Researcher: The target is Lectin D from Penaeus.

Target sequence: MALSLLLFVLGASTFATVDAACDLPFKVIGGRCFLVENFAKGAWADTNHWCGYYGATLAKLDDASVFAALVQEIKDSGISETFFWIGASDSAAEGNWVWLDGTPVAMGTPFWSLTGSSCTVQEPKGGTGQNCAALHPKRSYYFDDIGCTTQAGAICEKI

Starting binder: MVLKKFLGIVEAKKKKSIYVVMLFESEKGVAVIIHKFPADPNKSGQEGVSVELPKKYLKHAEKLLKKLEKLIKNPNLSKKEILKEIKKFAKKL

In silico complex, binder last:
């Protein structure tokens, strides 16, 4: 009791952040802390820099249930459709998609979109000019590779 | 609008909402971006508005941020009204 009371007191005064809650303006989505930015738009690197002002980075969407929860939040928000940058690129080695922490991006479904008239074209399919990953607003926010200078919103994730 | 250099940020809680205002140098001037989030972290939804001020106001970024902070703390102003007031303030600079 005394030890758990001391830990509670040490954590209770400011520790809404220690509870499952995120520091505002971040929101708990799928058990992780995200900020969906759709009004400030920038290039991939610029938006990652903006996330840094919150102690965050562009999101690592490596878990299908977290990704699904994030997409549902975007749809529920009633915000205007836009591309959202996430923290994946193949700029260092074409075709080799990695998150900002260097770990590999899961390829194919359920993350990457299918395109073409018959939905048979598996993203990513761009060459050296489309080296950054975004959530595509017209493809149910699945991943798509687009040019890194495209002006898009961002998904920031607090680590 | 095409955003370039981050110039600053201010925030304030207003009843059930949090207002976050960011100021950027943009390609054509100074961008003011206002977000409104639910203060309850379990509620969904966000709203936003923006305005781009002429480039001559870039040297007044600190004054603009101070005015924005005062405006977002005013409980009677919506995000669109705050943009209108910052445009008026900018014309006086």
């Amino acid at each position: 009791m005394a030890l758990s009371l001391l830990l509670f007191v040490l954590g209770a005064s400011t520790f809404a952040t220690v509870d499952a809650a995120c520091d505002l303006p971040f929101k708990v989505i799928g058990g992780r802390c995200f900020l969906v930015e759709n009004f400030a738009k920038g290039a991939w690197a610029d938006t990652n820099h903006w996330c840094g002002y919150y102690g965050a980075t562009l999101a690592k969407l490596d878990d299908a249930s977290v990704f699904a929860a994030l997409v549902q939040e975007i749809k529920d928000s009633g915000i205007s459709e836009t591309f959202f940058w996430i923290g994946a690129s193949d700029s260092a080695a074409e075709g080799n998609w990695v998150w900002l922490d260097g770990t590999p991006v899961a390829m194919g479904t359920p993350f990457w979109s299918l395109t073409g008239s018959s939905c048979t074209v598996q993203e990513p399919k761009g060459g050296t000019g489309q080296n950054c990953a975004a959530l595509h607003p017209k493809r149910s926010y699945y991943f798509d590779d687009i040019g890194c200078t495209t002006q898009a919103g961002a998904i920031c994730e607090k680590i | 609008m095409v955003l370039k250099k981050f110039l600053g940020i201010v925030e304030a809680k207003k009843k059930k909402s949090i207002y976050v205002v960011m100021l950027f140098e943009s390609e054509k001037g100074v961008a003011v971006i206002i977000h409104k989030f639910p203060a309850d972290p379990n509620k969904s939804g966000q709203e936003g508005v923006s305005v781009e001020l002429p480039k001559k106001y870039l040297k007044h970024a600190e004054k603009l941020l101070k005015k924005l902070e005062k405006l977002i703390k005013n409980p009677n102003l919506s995000k669109k009204e705050i943009l209108k007031e910052i445009k008026k303030f900018a014309k006086k600079l």

All structures and outcomes here are computed, with each effect judged by how a predicted interface scores and nothing measured in a lab.

The first mutant changes the binder's Glu47 to Leu. In the starting design, our reference, this fourth-strand residue only grazes the target's Phe39. What happens?

Modeller: It scores below the reference, and no reliable pose emerges. So faint a contact doesn't explain the drop. Glu47 stays.

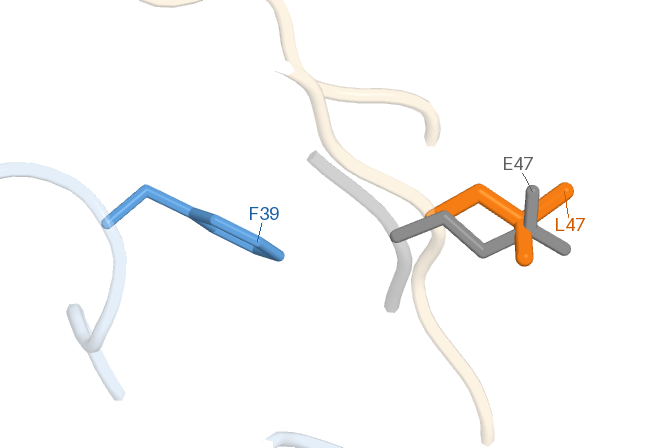
Glu47 to Leu near the target's Phe39, with the old side chain gray, the new one orange and target residues blue. In every panel, a dashed line is a polar contact in that particular model; the text goes by what most predictions agree on, which may be fewer bonds.

Researcher: Next door, Gly48 also brushes the target's Phe39. What about Gly48 to Val?

Modeller: That falls below the reference too, and its placement is uncertain. There may be little room for a branched side chain, so glycine remains.

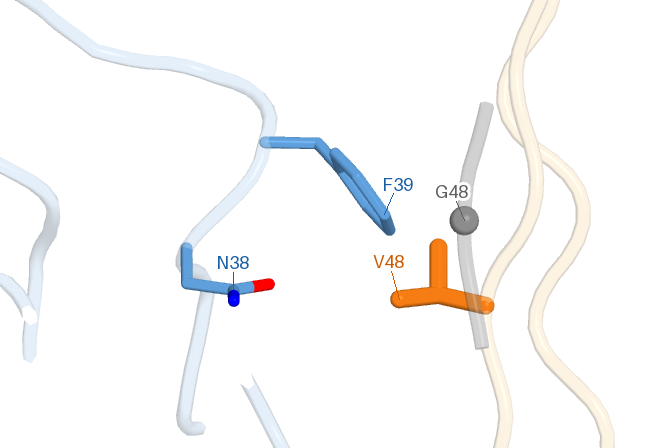
Gly48 to Val, with the target's Asn38 and Phe39.

Researcher: And Ala39 to Thr, in a binder loop that hardly reaches the target's Leu24?

Modeller: It scores about level, and the reference is unchanged. Threonine finds no stable contact. The pose shifts, taking the binder's Ile9 off the target's Tyr54 and its Val20 off Pro25, at no evident cost.

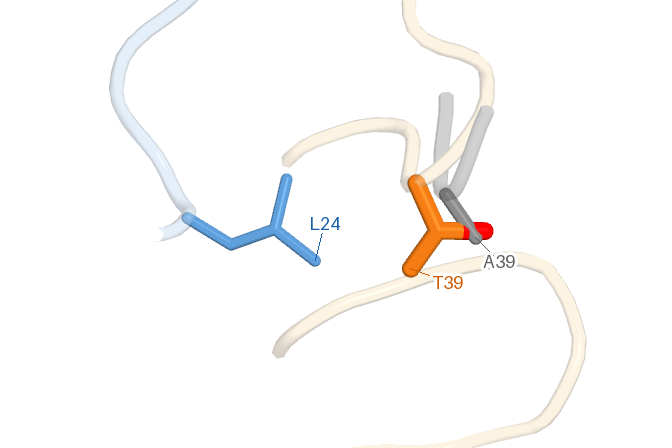
Ala39 to Thr beside the target's Leu24.

Researcher: In the reference, Ile9 on the first strand rests against the target's Tyr54. How does Ile9 to Lys fare?

Modeller: This mutant scores above the reference and replaces it. Lysine hydrogen-bonds to the backbone of the target's Leu24, and the binder repositions. Its Met1 and Gly45 gain backbone hydrogen bonds to the target's Lys41 and Glu73, while its Ser44 and Gln46 lose bonds to Glu73 and Asn38. Lysine's long reach and polar tip may favor this arrangement, though the gain could be spread over several contacts.

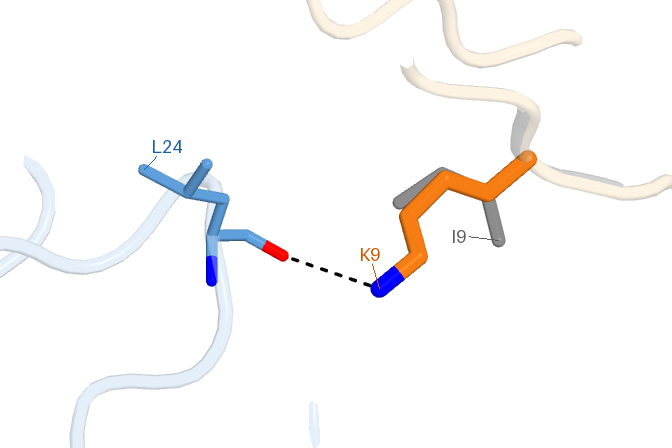
Ile9 to Lys with the target's Leu24, the old binder laid onto the new pose.

Researcher: His35, on the third strand, hydrogen-bonds to the target's Glu37 and lies against its Phe39. What does His35 to Phe do?

Modeller: It comes out above the reference and is carried forward. The hydrogen bond goes, but the new ring contacts the target's Pro25, Leu35 and Phe39. That patch is nonpolar, so covering it is probably worth more than the bond. The binder's Val2 and Leu3 also pick up the target's Trp50 and Tyr53.

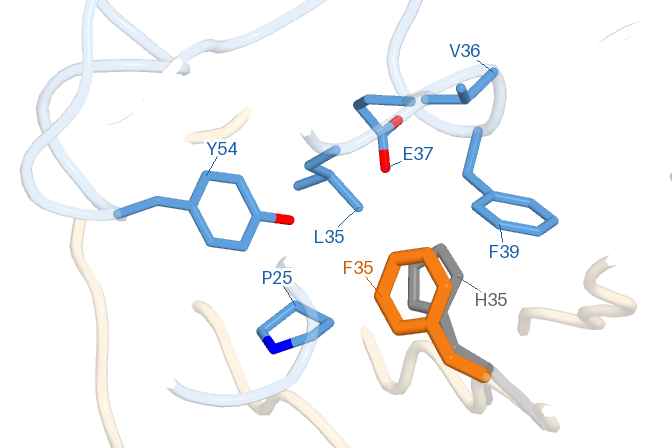
His35 to Phe among the target's Pro25, Leu35, Val36, Glu37, Phe39 and Tyr54.

Researcher: Phe24, on the second strand, now sits against the target's helical residues Tyr53 and Tyr54. Suppose we make it Phe24 to Leu?

Modeller: The score drops below the reference. Leucine only skims Tyr54, and the binder's Val2 leaves the target's Trp50. Being hydrophobic seems insufficient without the ring's reach.

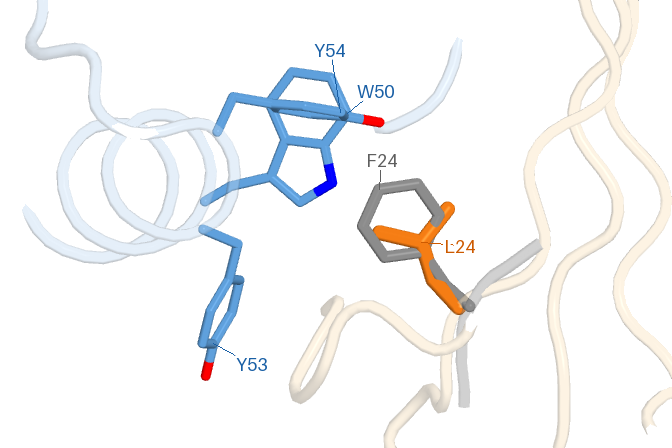
Phe24 to Leu, with the target's Trp50, Tyr53 and Tyr54.

Researcher: With the same ring against those two tyrosines, what about Phe24 to Thr?

Modeller: That scores far below the reference, with no dependable pose. Threonine is smaller still and partly polar, so both results suggest a need for a broad nonpolar surface. We keep Phe24.

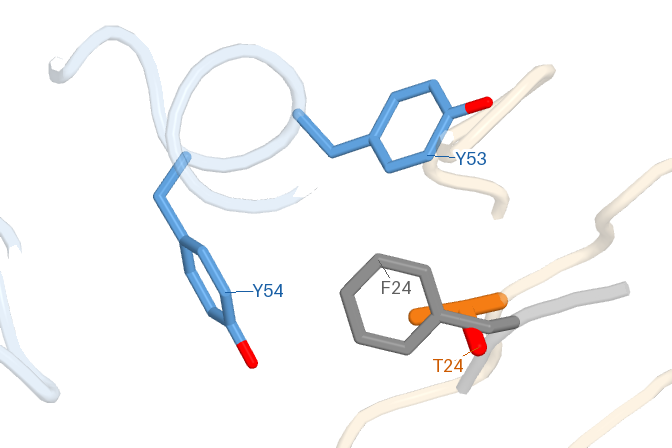
Phe24 to Thr laid onto the earlier design's pose, with the target's Tyr53 and Tyr54.

Researcher: The binder's Gly45, in a loop, hydrogen-bonds through its backbone to the target's Glu73. How about Gly45 to Ser?

Modeller: It lands far below the reference, and the prediction cannot place it with confidence. Glycine allows backbone angles that other residues resist, and the loop may depend on them. Gly45 stays.

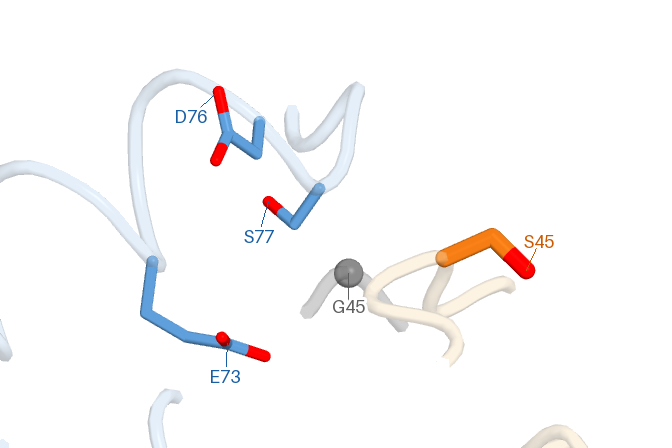
Gly45 to Ser near the target's Glu73, Asp76 and Ser77.

Researcher: Phe37, on the third strand, covers the target's Leu24, Pro25 and Lys27. What comes of Phe37 to Ser?

Modeller: A score below the reference, so it is set aside. Serine holds no lasting contact, and the binder's Gln46 swaps its backbone partner on the target from Val36 to Pro25. Losing the ring probably leaves this loop poorly covered.

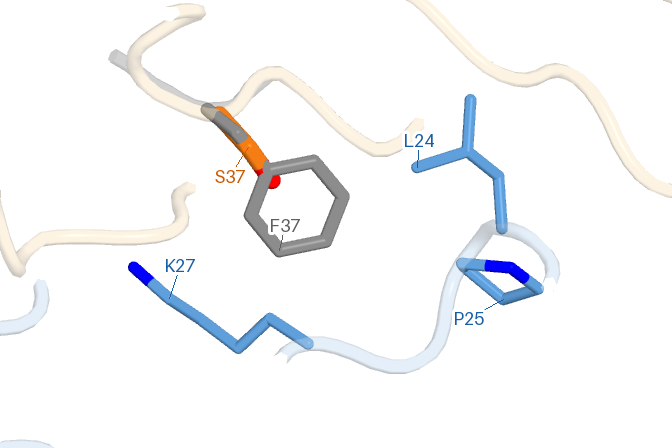
Phe37 to Ser, with the target's Leu24, Pro25 and Lys27.

Researcher: Met22, on the second strand, touches the target's Pro25 and Tyr54. What is the result of Met22 to Arg?

Modeller: It scores far above the reference and takes its place. Arginine keeps both contacts, adds a salt bridge to the target's Glu37 and hydrogen-bonds to Tyr54. Its carbon stem seems to do methionine's job, while its charged tip pairs with the acid that lost a partner when the binder's His35 became Phe. The binder's Met1 also gains backbone bonds to the target's Phe39 and Lys41.

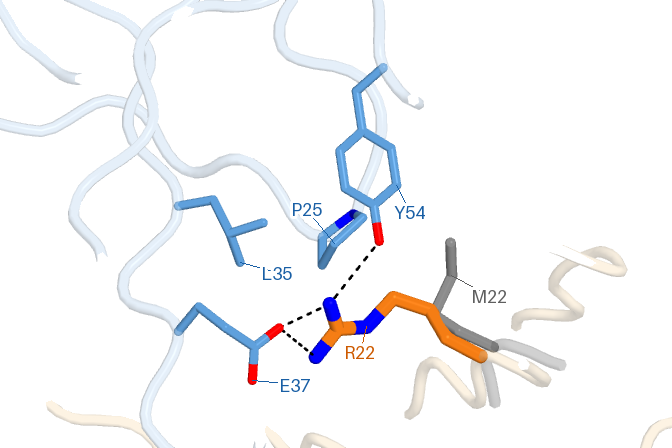
Met22 to Arg among the target's Pro25, Leu35, Glu37 and Tyr54.

Researcher: The binder's Phe35 now leans on the target's Leu35 and Phe39. And Phe35 to Glu?

Modeller: That mutant scores below the reference, so Phe35 stays. Glutamate retains only Phe39, and the binder's Val20 comes off the target's Pro25. An acid likely suits neither the nonpolar patch nor the target's nearby Glu37. As with histidine, the more polar residue trails phenylalanine.

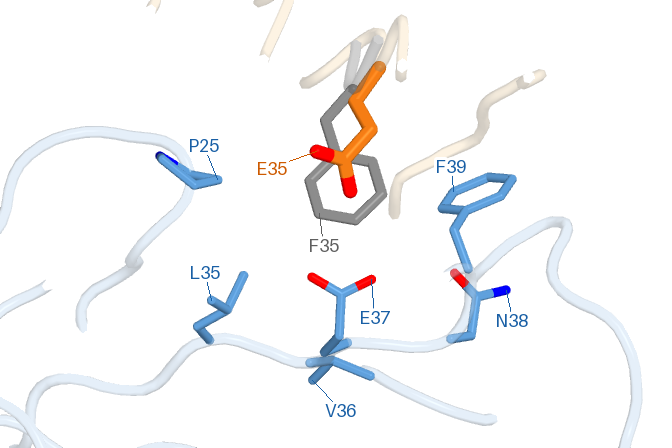
Phe35 to Glu, with the target's Pro25, Leu35, Val36, Glu37, Asn38 and Phe39.

Researcher: Ile18, on the second strand, meets the target's Leu24. What about Ile18 to Phe?

Modeller: It scores below the reference and is dropped. The ring reaches both Leu24 and Pro25, but the pose moves. Although some new packing appears, the binder's Met1 loses its backbone bonds and its Val2 leaves the target's Trp50. Extra bulk here may disturb the fit elsewhere.

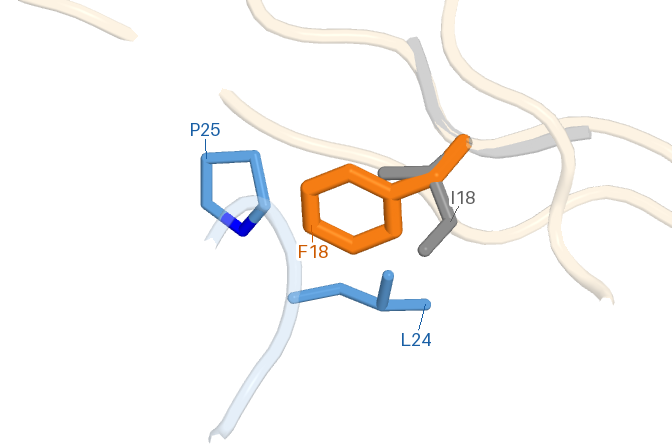
Ile18 to Phe with the target's Leu24 and Pro25, the old binder laid onto the new pose.

Researcher: Phe6, on the first strand, lies against the target's Tyr53 and Tyr54. How does Phe6 to Val compare?

Modeller: Its score is below the reference, and we keep Phe6. Valine touches only Tyr53, and the binder's Phe24 loses that tyrosine. The two binder rings may support each other against this helix.

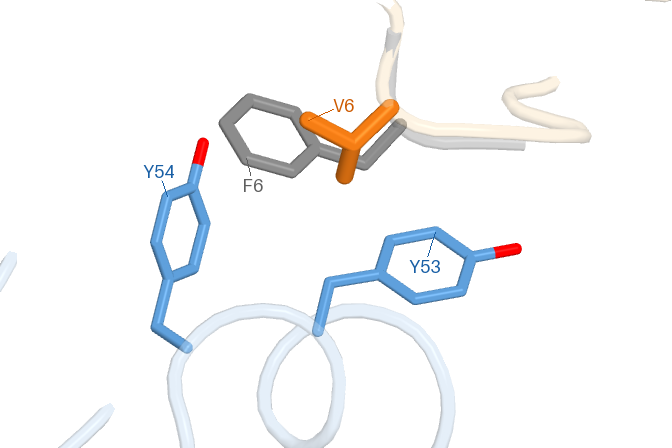
Phe6 to Val beside the target's Tyr53 and Tyr54.

Researcher: Arg22 packs against the target's Pro25 and Tyr54, with polar links to Glu37 and Tyr54. What does Arg22 to Leu give?

Modeller: It falls below the reference, so arginine remains. Leucine preserves the packing but makes neither polar link. Methionine had the same limitation, which points to the charged tip as arginine's advantage.

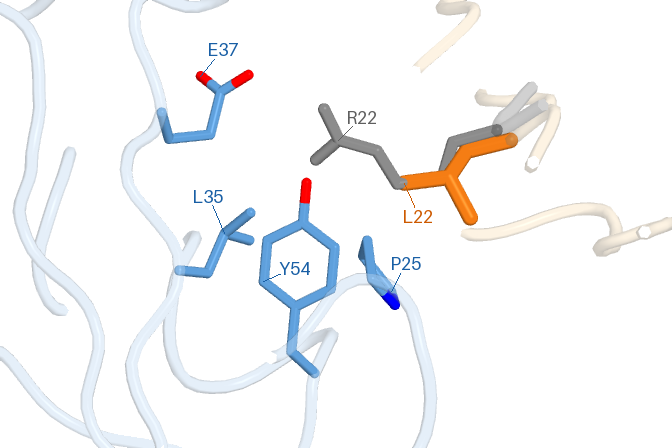
Arg22 to Leu among the target's Pro25, Leu35, Glu37 and Tyr54.

Researcher: The binder's Phe37 currently rests on the target's Leu24 and Pro25. What about Phe37 to Tyr?

Modeller: This one scores above the reference and succeeds it. Tyrosine keeps both contacts and adds a hydrogen bond to the backbone of Pro25. Serine also offered a hydroxyl, so the benefit probably requires a ring that packs and holds the hydroxyl within reach.

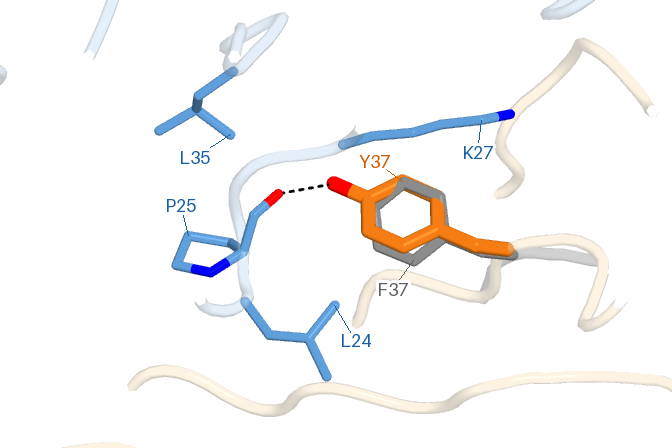
Phe37 to Tyr, with the target's Leu24, Pro25, Lys27 and Leu35.

Researcher: Which design is best overall?

Modeller: That one, carrying Ile9 to Lys, Met22 to Arg, His35 to Phe and Phe37 to Tyr. It scores far above the start, and its interface is predicted with confidence.

Final sequence: MVLKKFLGKVEAKKKKSIYVVRLFESEKGVAVIIFKYPADPNKSGQEGVSVELPKKYLKHAEKLLKKLEKLIKNPNLSKKEILKEIKKFAKKL

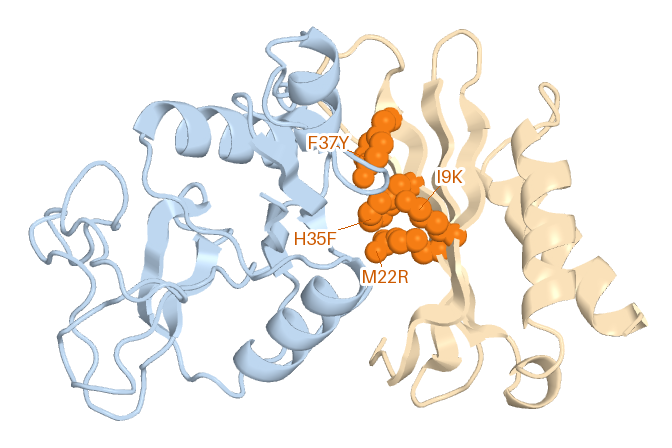
The final complex, with the target pale blue, the binder pale orange and side chains that differ from the start as orange spheres.

Researcher: What does this target want from a binder?

Modeller: The predictions favor broad nonpolar contact with well-placed polar partners. Aromatic rings at binder positions 6 and 24 suit the target's Tyr53 and Tyr54, and phenylalanine at 35 suits its Leu35 and Phe39. Arginine at 22, the largest single gain, combines packing with a salt bridge to the target's Glu37. Along the target's Leu24 and Pro25, binder residues Lys9 and Tyr37 both pack and hydrogen-bond to the backbone.

The predictions also favor keeping the binder's Gly45, Glu47 and Gly48, though the reasons are less clear. They argue against shrinking the rings at 6, 24 or 37, putting an acid at 35, adding a ring at 18, or leaving position 22 purely nonpolar.